# Designing a nanobody against YneA

The target is the cell division suppressor protein YneA from Bacillus velezensis.

Target sequence: MAKESIIFVGLFTAILSAAILLVSCAGNDQSLSQYVKIKVQDGDTLWSLADHVAEKKHINKEDFIEWVTENNHLQTADIKPGDELILPVKKKHPAVYQLAIVN

Starting nanobody: EVQLVESGGGLVQPGGSLTLSCAASGSNISKYSVAWYRQAPGKKRELVAGITRRGIPNYMDSVKGRFTISRDNAKNSVYLQMNSLRAEDTAVYYCAAFRYGSSSRRYWGQGTLVTVSS

Folding the sequences together gives this model.
């Protein structure tokens, strides 16, 4: 009678709970979600991006380049127009207004 | 903490080559990213090339294709191979070691002079 409905509700609840837990565990990546993502424009290099950010943020250029290389899992420092990069700039920081942000 | 000593500088003619070495002691260089800087007389110090802990190199535009940075963690050293040298490459070259993800201490060498002159 209602036993099949109870089993279905129980399975749905368990699946939903697992999904919530998976999202919570993925929160280890949430530290990156607080940072801006930009779309590389024609002529941009890691060096030129570092110049724009380092001066305004008082971040050493080499630290910027290393951070971007590691957190974007780059295999080479040669970035291309259209690439999307996460930068060590928080979304609420004023310097974000000078970047080609991807929402 | 890590101590760095640069070597390999000298006088070379335009078009020539030099290999700079950055030898580390007191700690394992594998823990650090390394960058080379240079400072010409009357100019600001500028970043020339860097290499991450994973070995991913990066270069300023004016040296790309001419300079090669590499690391040899077994020898506790980082190298800068400089080819096709030009007069504007004349400077004191410094290596520095640093760690990703913190406002961590940067460790500098004493510098080595490179002179490119005919």
């Amino acid at each position: 009678m209602a036993k099949e409905s109870i089993i279905f509700v129980g399975l749905f609840t368990a699946i939903l709970s697992a999904a919530i837990l998976l999202v919570s565990c993925a929160g280890n990546d949430q530290s990156l979600s607080q940072y801006v993502k930009i779309k590389v424009q024609d002529g941009d290099t890691l060096w030129s991006l570092a110049d724009h950010v380092a001066e305004k943020k008082h971040i050493n250029k080499e630290d910027f380049i290393e951070w971007v290389t590691e957190n974007n899992h780059l295999q080479t420092a040669d970035i291309k127009p259209g690439d999307e990069l996460i930068l060590p700039v928080k979304k609420k920081h004023p310097a974000v207004y000078q970047l080609a942000i991807v929402n | 903490e890590v101590q760095l000593v640069e070597s390999g500088g000298g006088l070379v003619q335009p078009g020539g080559s030099l290999t700079l070495s950055c030898a580390a002691s007191g700690s394992n260089i594998s823990k650090y990213s390394v960058a080379w800087y240079r400072q010409a007389p009357g100019k600001k110090r500028e970043l020339v090339a860097g290499i991450t802990r994973r070995g991913i190199p990066n270069y300023m535009d004016s040296v790309k294709g001419r300079f090669t940075i590499s690391r040899d963690n077994a020898k506790n050293s980082v190298y800068l191979q400089m080819n096709s040298l030009r007069a504007e490459d004349t400077a004191v070259y410094y290596c520095a070691a640093f760690r990703y993800g913190s406002s961590s201490r940067r460790y500098w060498g004493q510098g080595t002079l490179v002179t490119v002159s005919s």

Nothing here has been tested at the bench: all structures and effects on binding are computed predictions.

## 1. N28→S + F98→S

The predicted effect of N28→S + F98→S is negative relative to the starting design, which remains the reference, meaning the best design so far. Binder N28, in CDR1, has no steady contact with the target, whereas F98, in CDR3, lies against the target's helical residues E62, D63 and E66. The mutant cannot be placed reliably on the target. Losing the ring may matter in this setting, but the paired mutations prevent us from assigning blame.

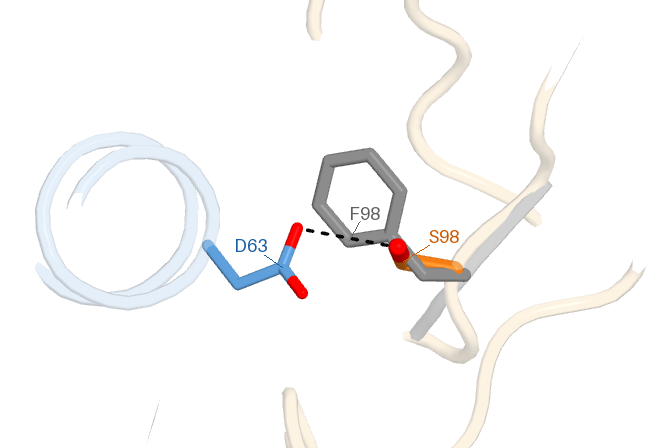
F98→S with target D63, the old binder overlaid on the new pose; in close-ups the old side chain is gray, the new one orange and target residues blue. Here and below, any dashes link polar atoms that lie close in one sampled model; the discussion ignores those that don't recur across predictions.

## 2. N58→I + S104→G

With N58→I + S104→G, the nanobody is predicted to bind worse, so neither mutation is kept. Binder N58 in CDR2 rests against target I65, while S104 in CDR3 has no consistent partner. Isoleucine beside isoleucine looks chemically reasonable, and glycine allows a loop more freedom. However, the new binding geometry is uncertain, and the contacts do not explain the decline.

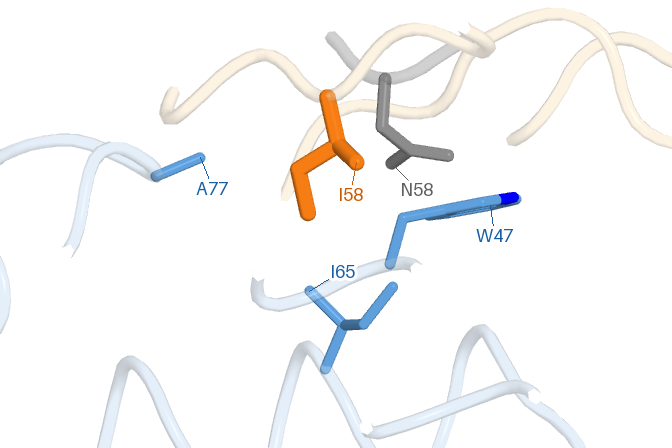
N58→I with target W47, I65 and A77.

## 3. T52→H + Y59→Q

The CDR2 pair T52→H + Y59→Q has a negative predicted effect and is dropped. In the reference, binder T52 fits against target E66 and T69, and the backbone of binder Y59 hydrogen-bonds to target W47. Histidine may be too bulky for the threonine's space, though that remains a guess without a dependable pose or a separate test.

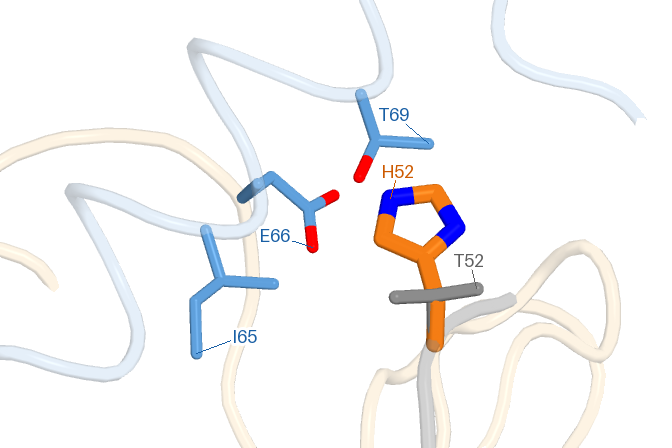
T52→H with target I65, E66 and T69, the old binder overlaid on the new pose.

## 4. K31→I + S33→V

Making K31→I + S33→V in CDR1 gives a design predicted to bind worse, and the reference stands. Binder K31 makes no lasting target contact, but the neighbouring S33 hydrogen-bonds to target E66. Both mutations replace polar groups with hydrocarbon, and valine has no hydroxyl to offer the glutamate. The mutant's placement is too doubtful to show whether it gains anything in exchange.

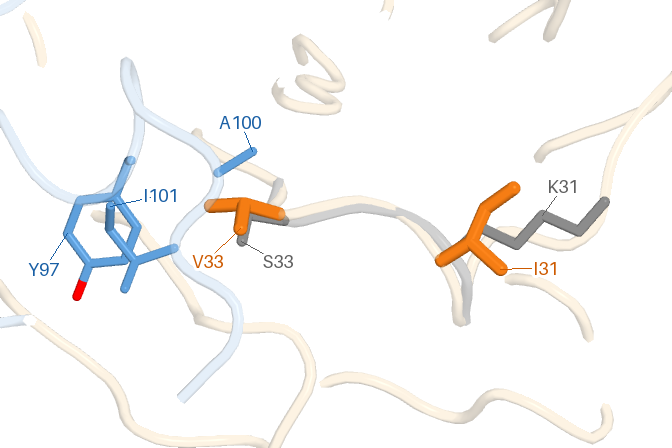
K31→I + S33→V with target Y97, A100 and I101, the old binder overlaid on the new pose.

## 5. S33→V

For S33→V alone, the predicted effect is negative, so serine stays. No trustworthy pose emerges, but this step shows that valine is enough to cause a setback without K31→I. One plausible reading is that, in the starting interface, the hydrogen bond to target E66 is worth more than extra nonpolar surface.

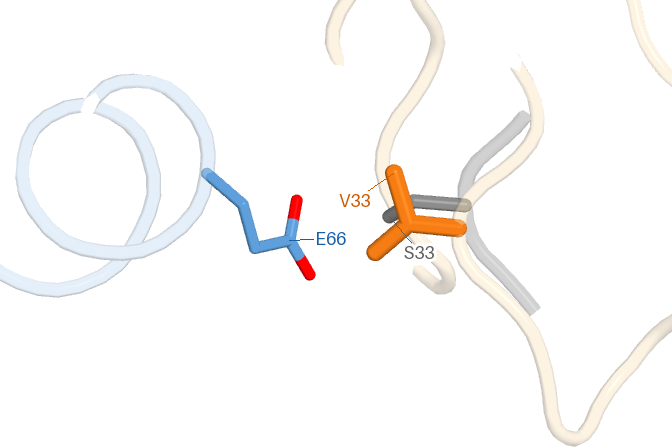
S33→V with target E66.

## 6. F98→I + R106→Y

The CDR3 mutant F98→I + R106→Y is predicted to bind worse and is set aside. Binder R106 forms salt bridges with target E62 and D63, on the same acidic patch that binder F98 covers. Tyrosine cannot supply that positive charge, which suggests an electrostatic cost. The new contacts are unresolved, and isoleucine may contribute to the loss too.

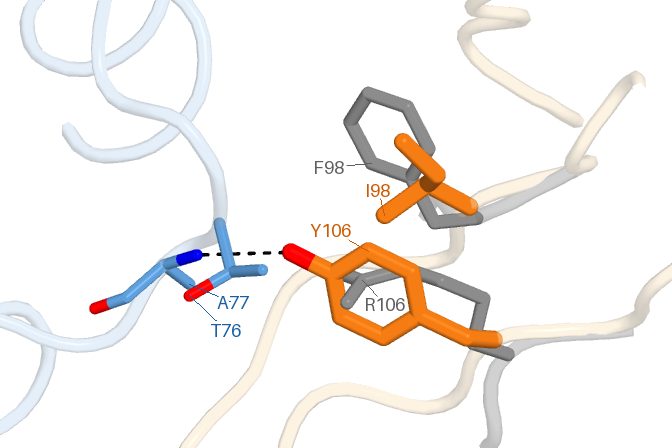
F98→I + R106→Y with target T76 and A77, the old binder overlaid on the new pose.

## 7. T52→Q + R106→H

Combining T52→Q + R106→H has a negative predicted effect, leaving the reference unchanged. Glutamine is longer than the threonine that sits by target E66 and T69. Histidine is shorter than arginine and mostly uncharged at neutral pH, making it a poorer partner for target E62 and D63. The pose is unreliable, and although binder positions 52 and 106 have now each featured in repeated setbacks, neither has been isolated.

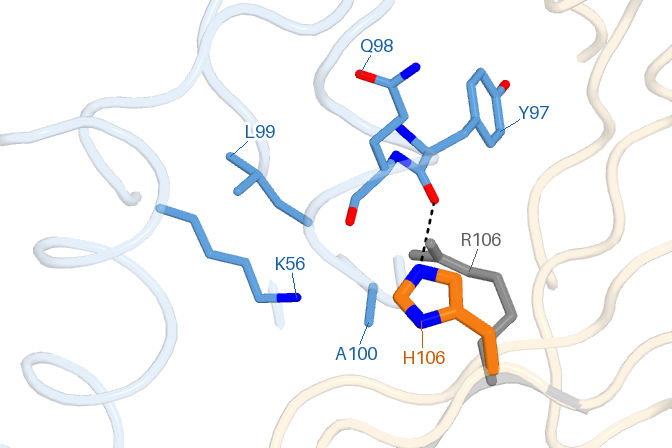
R106→H with target K56, Y97, Q98, L99 and A100, the old binder overlaid on the new pose.

## 8. Y100→M + S104→G

The predicted effect of Y100→M + S104→G is roughly neutral, and the reference is retained. Binder Y100 in CDR3 looks important: it touches target E66 and W67, hydrogen-bonds to N71, and bonds to E66 through its backbone. Methionine could preserve some packing and the backbone bond, but no clear pose confirms this or reveals a role for the glycine.

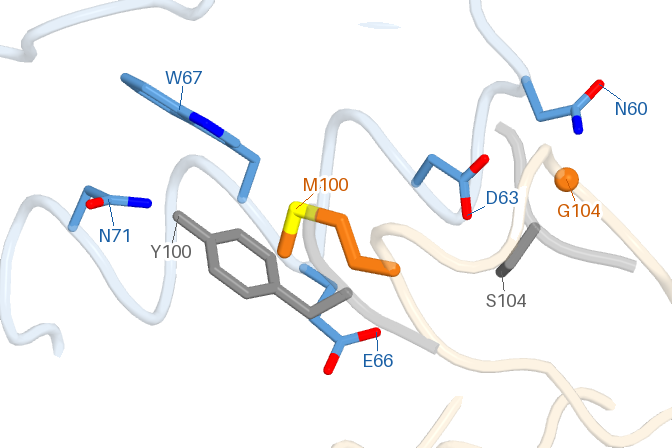
Y100→M + S104→G with target N60, D63, E66, W67 and N71.

## 9. Y100→M

Carrying only Y100→M, the nanobody is predicted to bind about as well as the reference, which stays. Its contacts are again uncertain. We can infer that the aromatic ring and its bond to target N71 are replaceable, and, by comparison with step 8, that S104→G adds little alongside methionine.

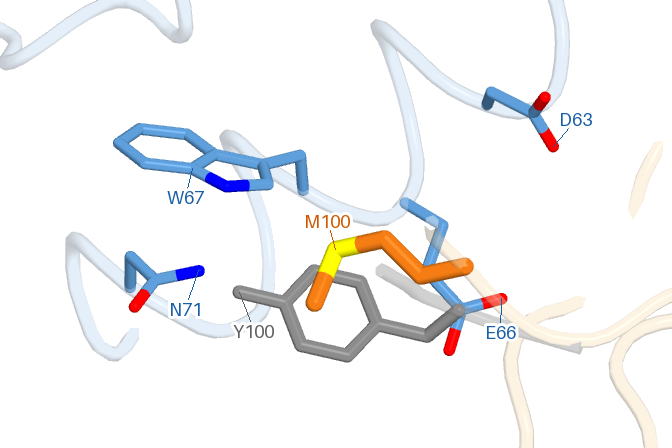
Y100→M with target D63, E66, W67 and N71.

## 10. Y59→L

The Y59→L mutant is predicted to bind worse and is discarded. Binder Y59 reaches target W47 through a backbone hydrogen bond, which leucine could also make, so the contacts offer no direct explanation. The tyrosine may help support the end of CDR2, an idea consistent with step 3, but the mutant's pose is too uncertain to check it.

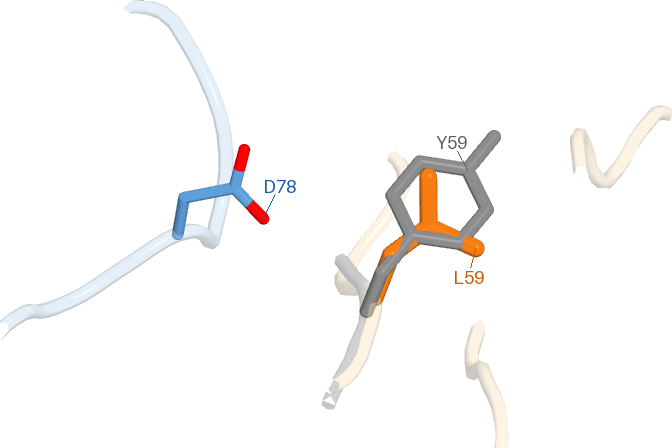
Y59→L with target D78, the old binder overlaid on the new pose.

## 11. F98→S + S104→G

Together, F98→S + S104→G have a slightly positive predicted effect, and this design becomes the reference. Binder S98 still touches target E62 and trades the ring's broader packing for a hydrogen bond to D63. The backbone of binder G104 now hydrogen-bonds to target N60. Elsewhere, binder R53 gains a backbone bond to target E66 and binder N58 reaches target W47, while binder L47 loses touch with E62 and binder R106 loses its salt bridge to D63.

A small hydroxyl suits an acidic surface, and glycine may let CDR3 settle against it. Both mutations appeared earlier with other partners and brought no gain, so the benefit may depend on their combination.

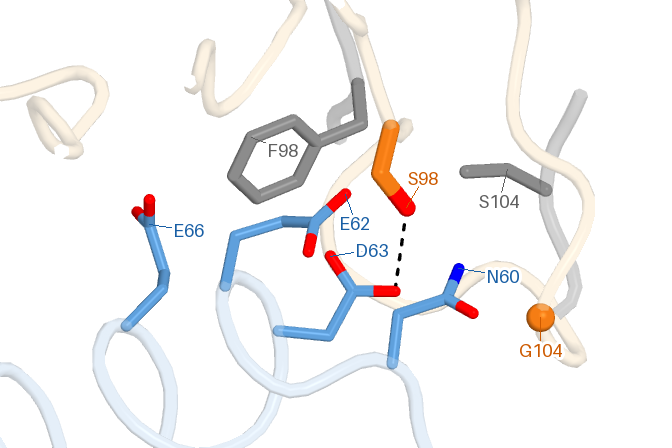
F98→S + S104→G with target N60, E62, D63 and E66.

## 12. Y100→I

With Y100→I, the nanobody is predicted to bind better, and the mutation is carried forward. The tyrosine lay against target E66 and W67 and hydrogen-bonded to N71. Isoleucine keeps only the E66 packing in this model, and binder T52 also loses contact with target T69. The contacts therefore do not account for the gain. Perhaps a compact, branched side chain fits the altered CDR3 better; the flexible methionine was neutral, though in the original loop.

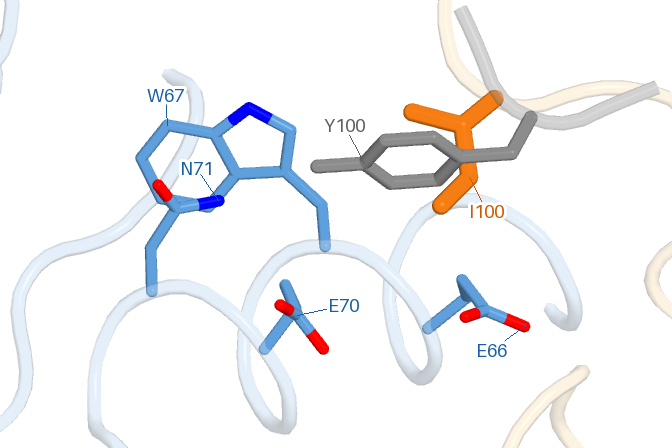
Y100→I with target E66, W67, E70 and N71.

## 13. S33→V + N58→I

The predicted effect of S33→V + N58→I is positive, giving a new reference. Binder N58 touched target W47 and I65, and isoleucine extends this to L46 and A77, a nonpolar patch well matched to its chemistry. Binder V33 lies against target E62 as well as E66, and binder R54 gains a hydrogen bond to the backbone of target T69.

Recall the setbacks in steps 2, 4 and 5. Going into this step, binder S33 merely touches target E66 without hydrogen-bonding to it, so valine may now have less to lose. Alternatively, I58 may outweigh a continuing cost of valine. Neither mutation can take sole credit.

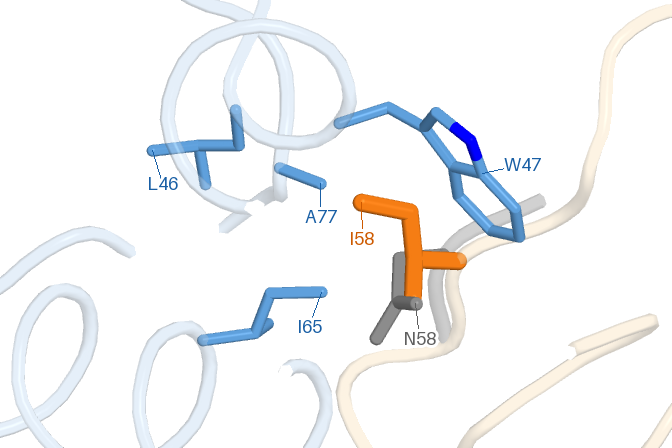
N58→I with target L46, W47, I65 and A77.

## 14. R54→N + I56→M

After R54→N + I56→M in CDR2, the design is predicted to bind far worse, and both mutations are rejected. Binder R54 forms a salt bridge with target E70 and hydrogen-bonds to the backbone of T69 and L74. Binder I56 nestles against target T69, Q75, T76 and A77. Asparagine lacks arginine's charge and reach, and methionine is more flexible than isoleucine. Either could disrupt this region, and there is no credible new pose to help distinguish them.

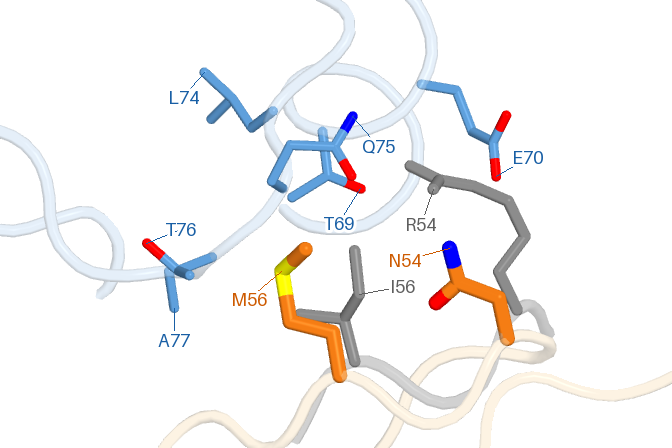
R54→N + I56→M with target T69, E70, L74, Q75, T76 and A77.

## The resulting design

The best design comes from step 13 and carries S33→V + N58→I + F98→S + Y100→I + S104→G. It is predicted to bind far better than the start, with moderate confidence in its modelled interface.

Final sequence: EVQLVESGGGLVQPGGSLTLSCAASGSNISKYVVAWYRQAPGKKRELVAGITRRGIPIYMDSVKGRFTISRDNAKNSVYLQMNSLRAEDTAVYYCAASRIGSSGRRYWGQGTLVTVSS

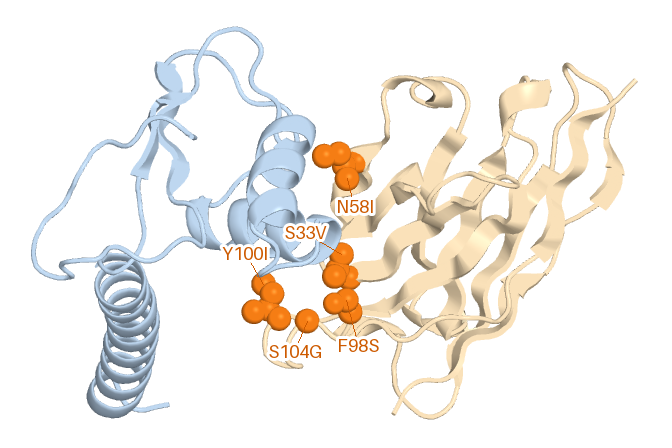
The whole final complex, with the target pale blue, the binder pale orange and side chains that differ from the start as orange spheres.

## What this target wants from a binder

The predictions favor positive charges and hydrogen-bond donors facing the target's acidic helix. Binder R53, R54 and R106 pair with target E66, E70 and E62 respectively, while binder Y37 hydrogen-bonds to E62. Small residues in CDR3 are favored in combination, with binder S98 bonding to target D63 and the G104 backbone to target N60.

They also favor branched nonpolar side chains for packing. Binder I58 covers target L46, W47, I65 and A77, and framework L47 and M60 join it at W47. Binder I56 meets the target loop from Q75 to A77. Binder V33 and I100 lie along the helix, the latter touching target D63, E66 and W67 in the final model.

The predictions argue against replacing binder Y59 and, on the evidence of paired mutations only, against enlarging T52, removing the charge of R106, or changing R54 and I56 together. Preferences also depend on the surrounding sequence: V33 is unfavorable in the starting nanobody yet belongs to the best predicted design, so a rejected mutation can deserve another look once the interface has changed.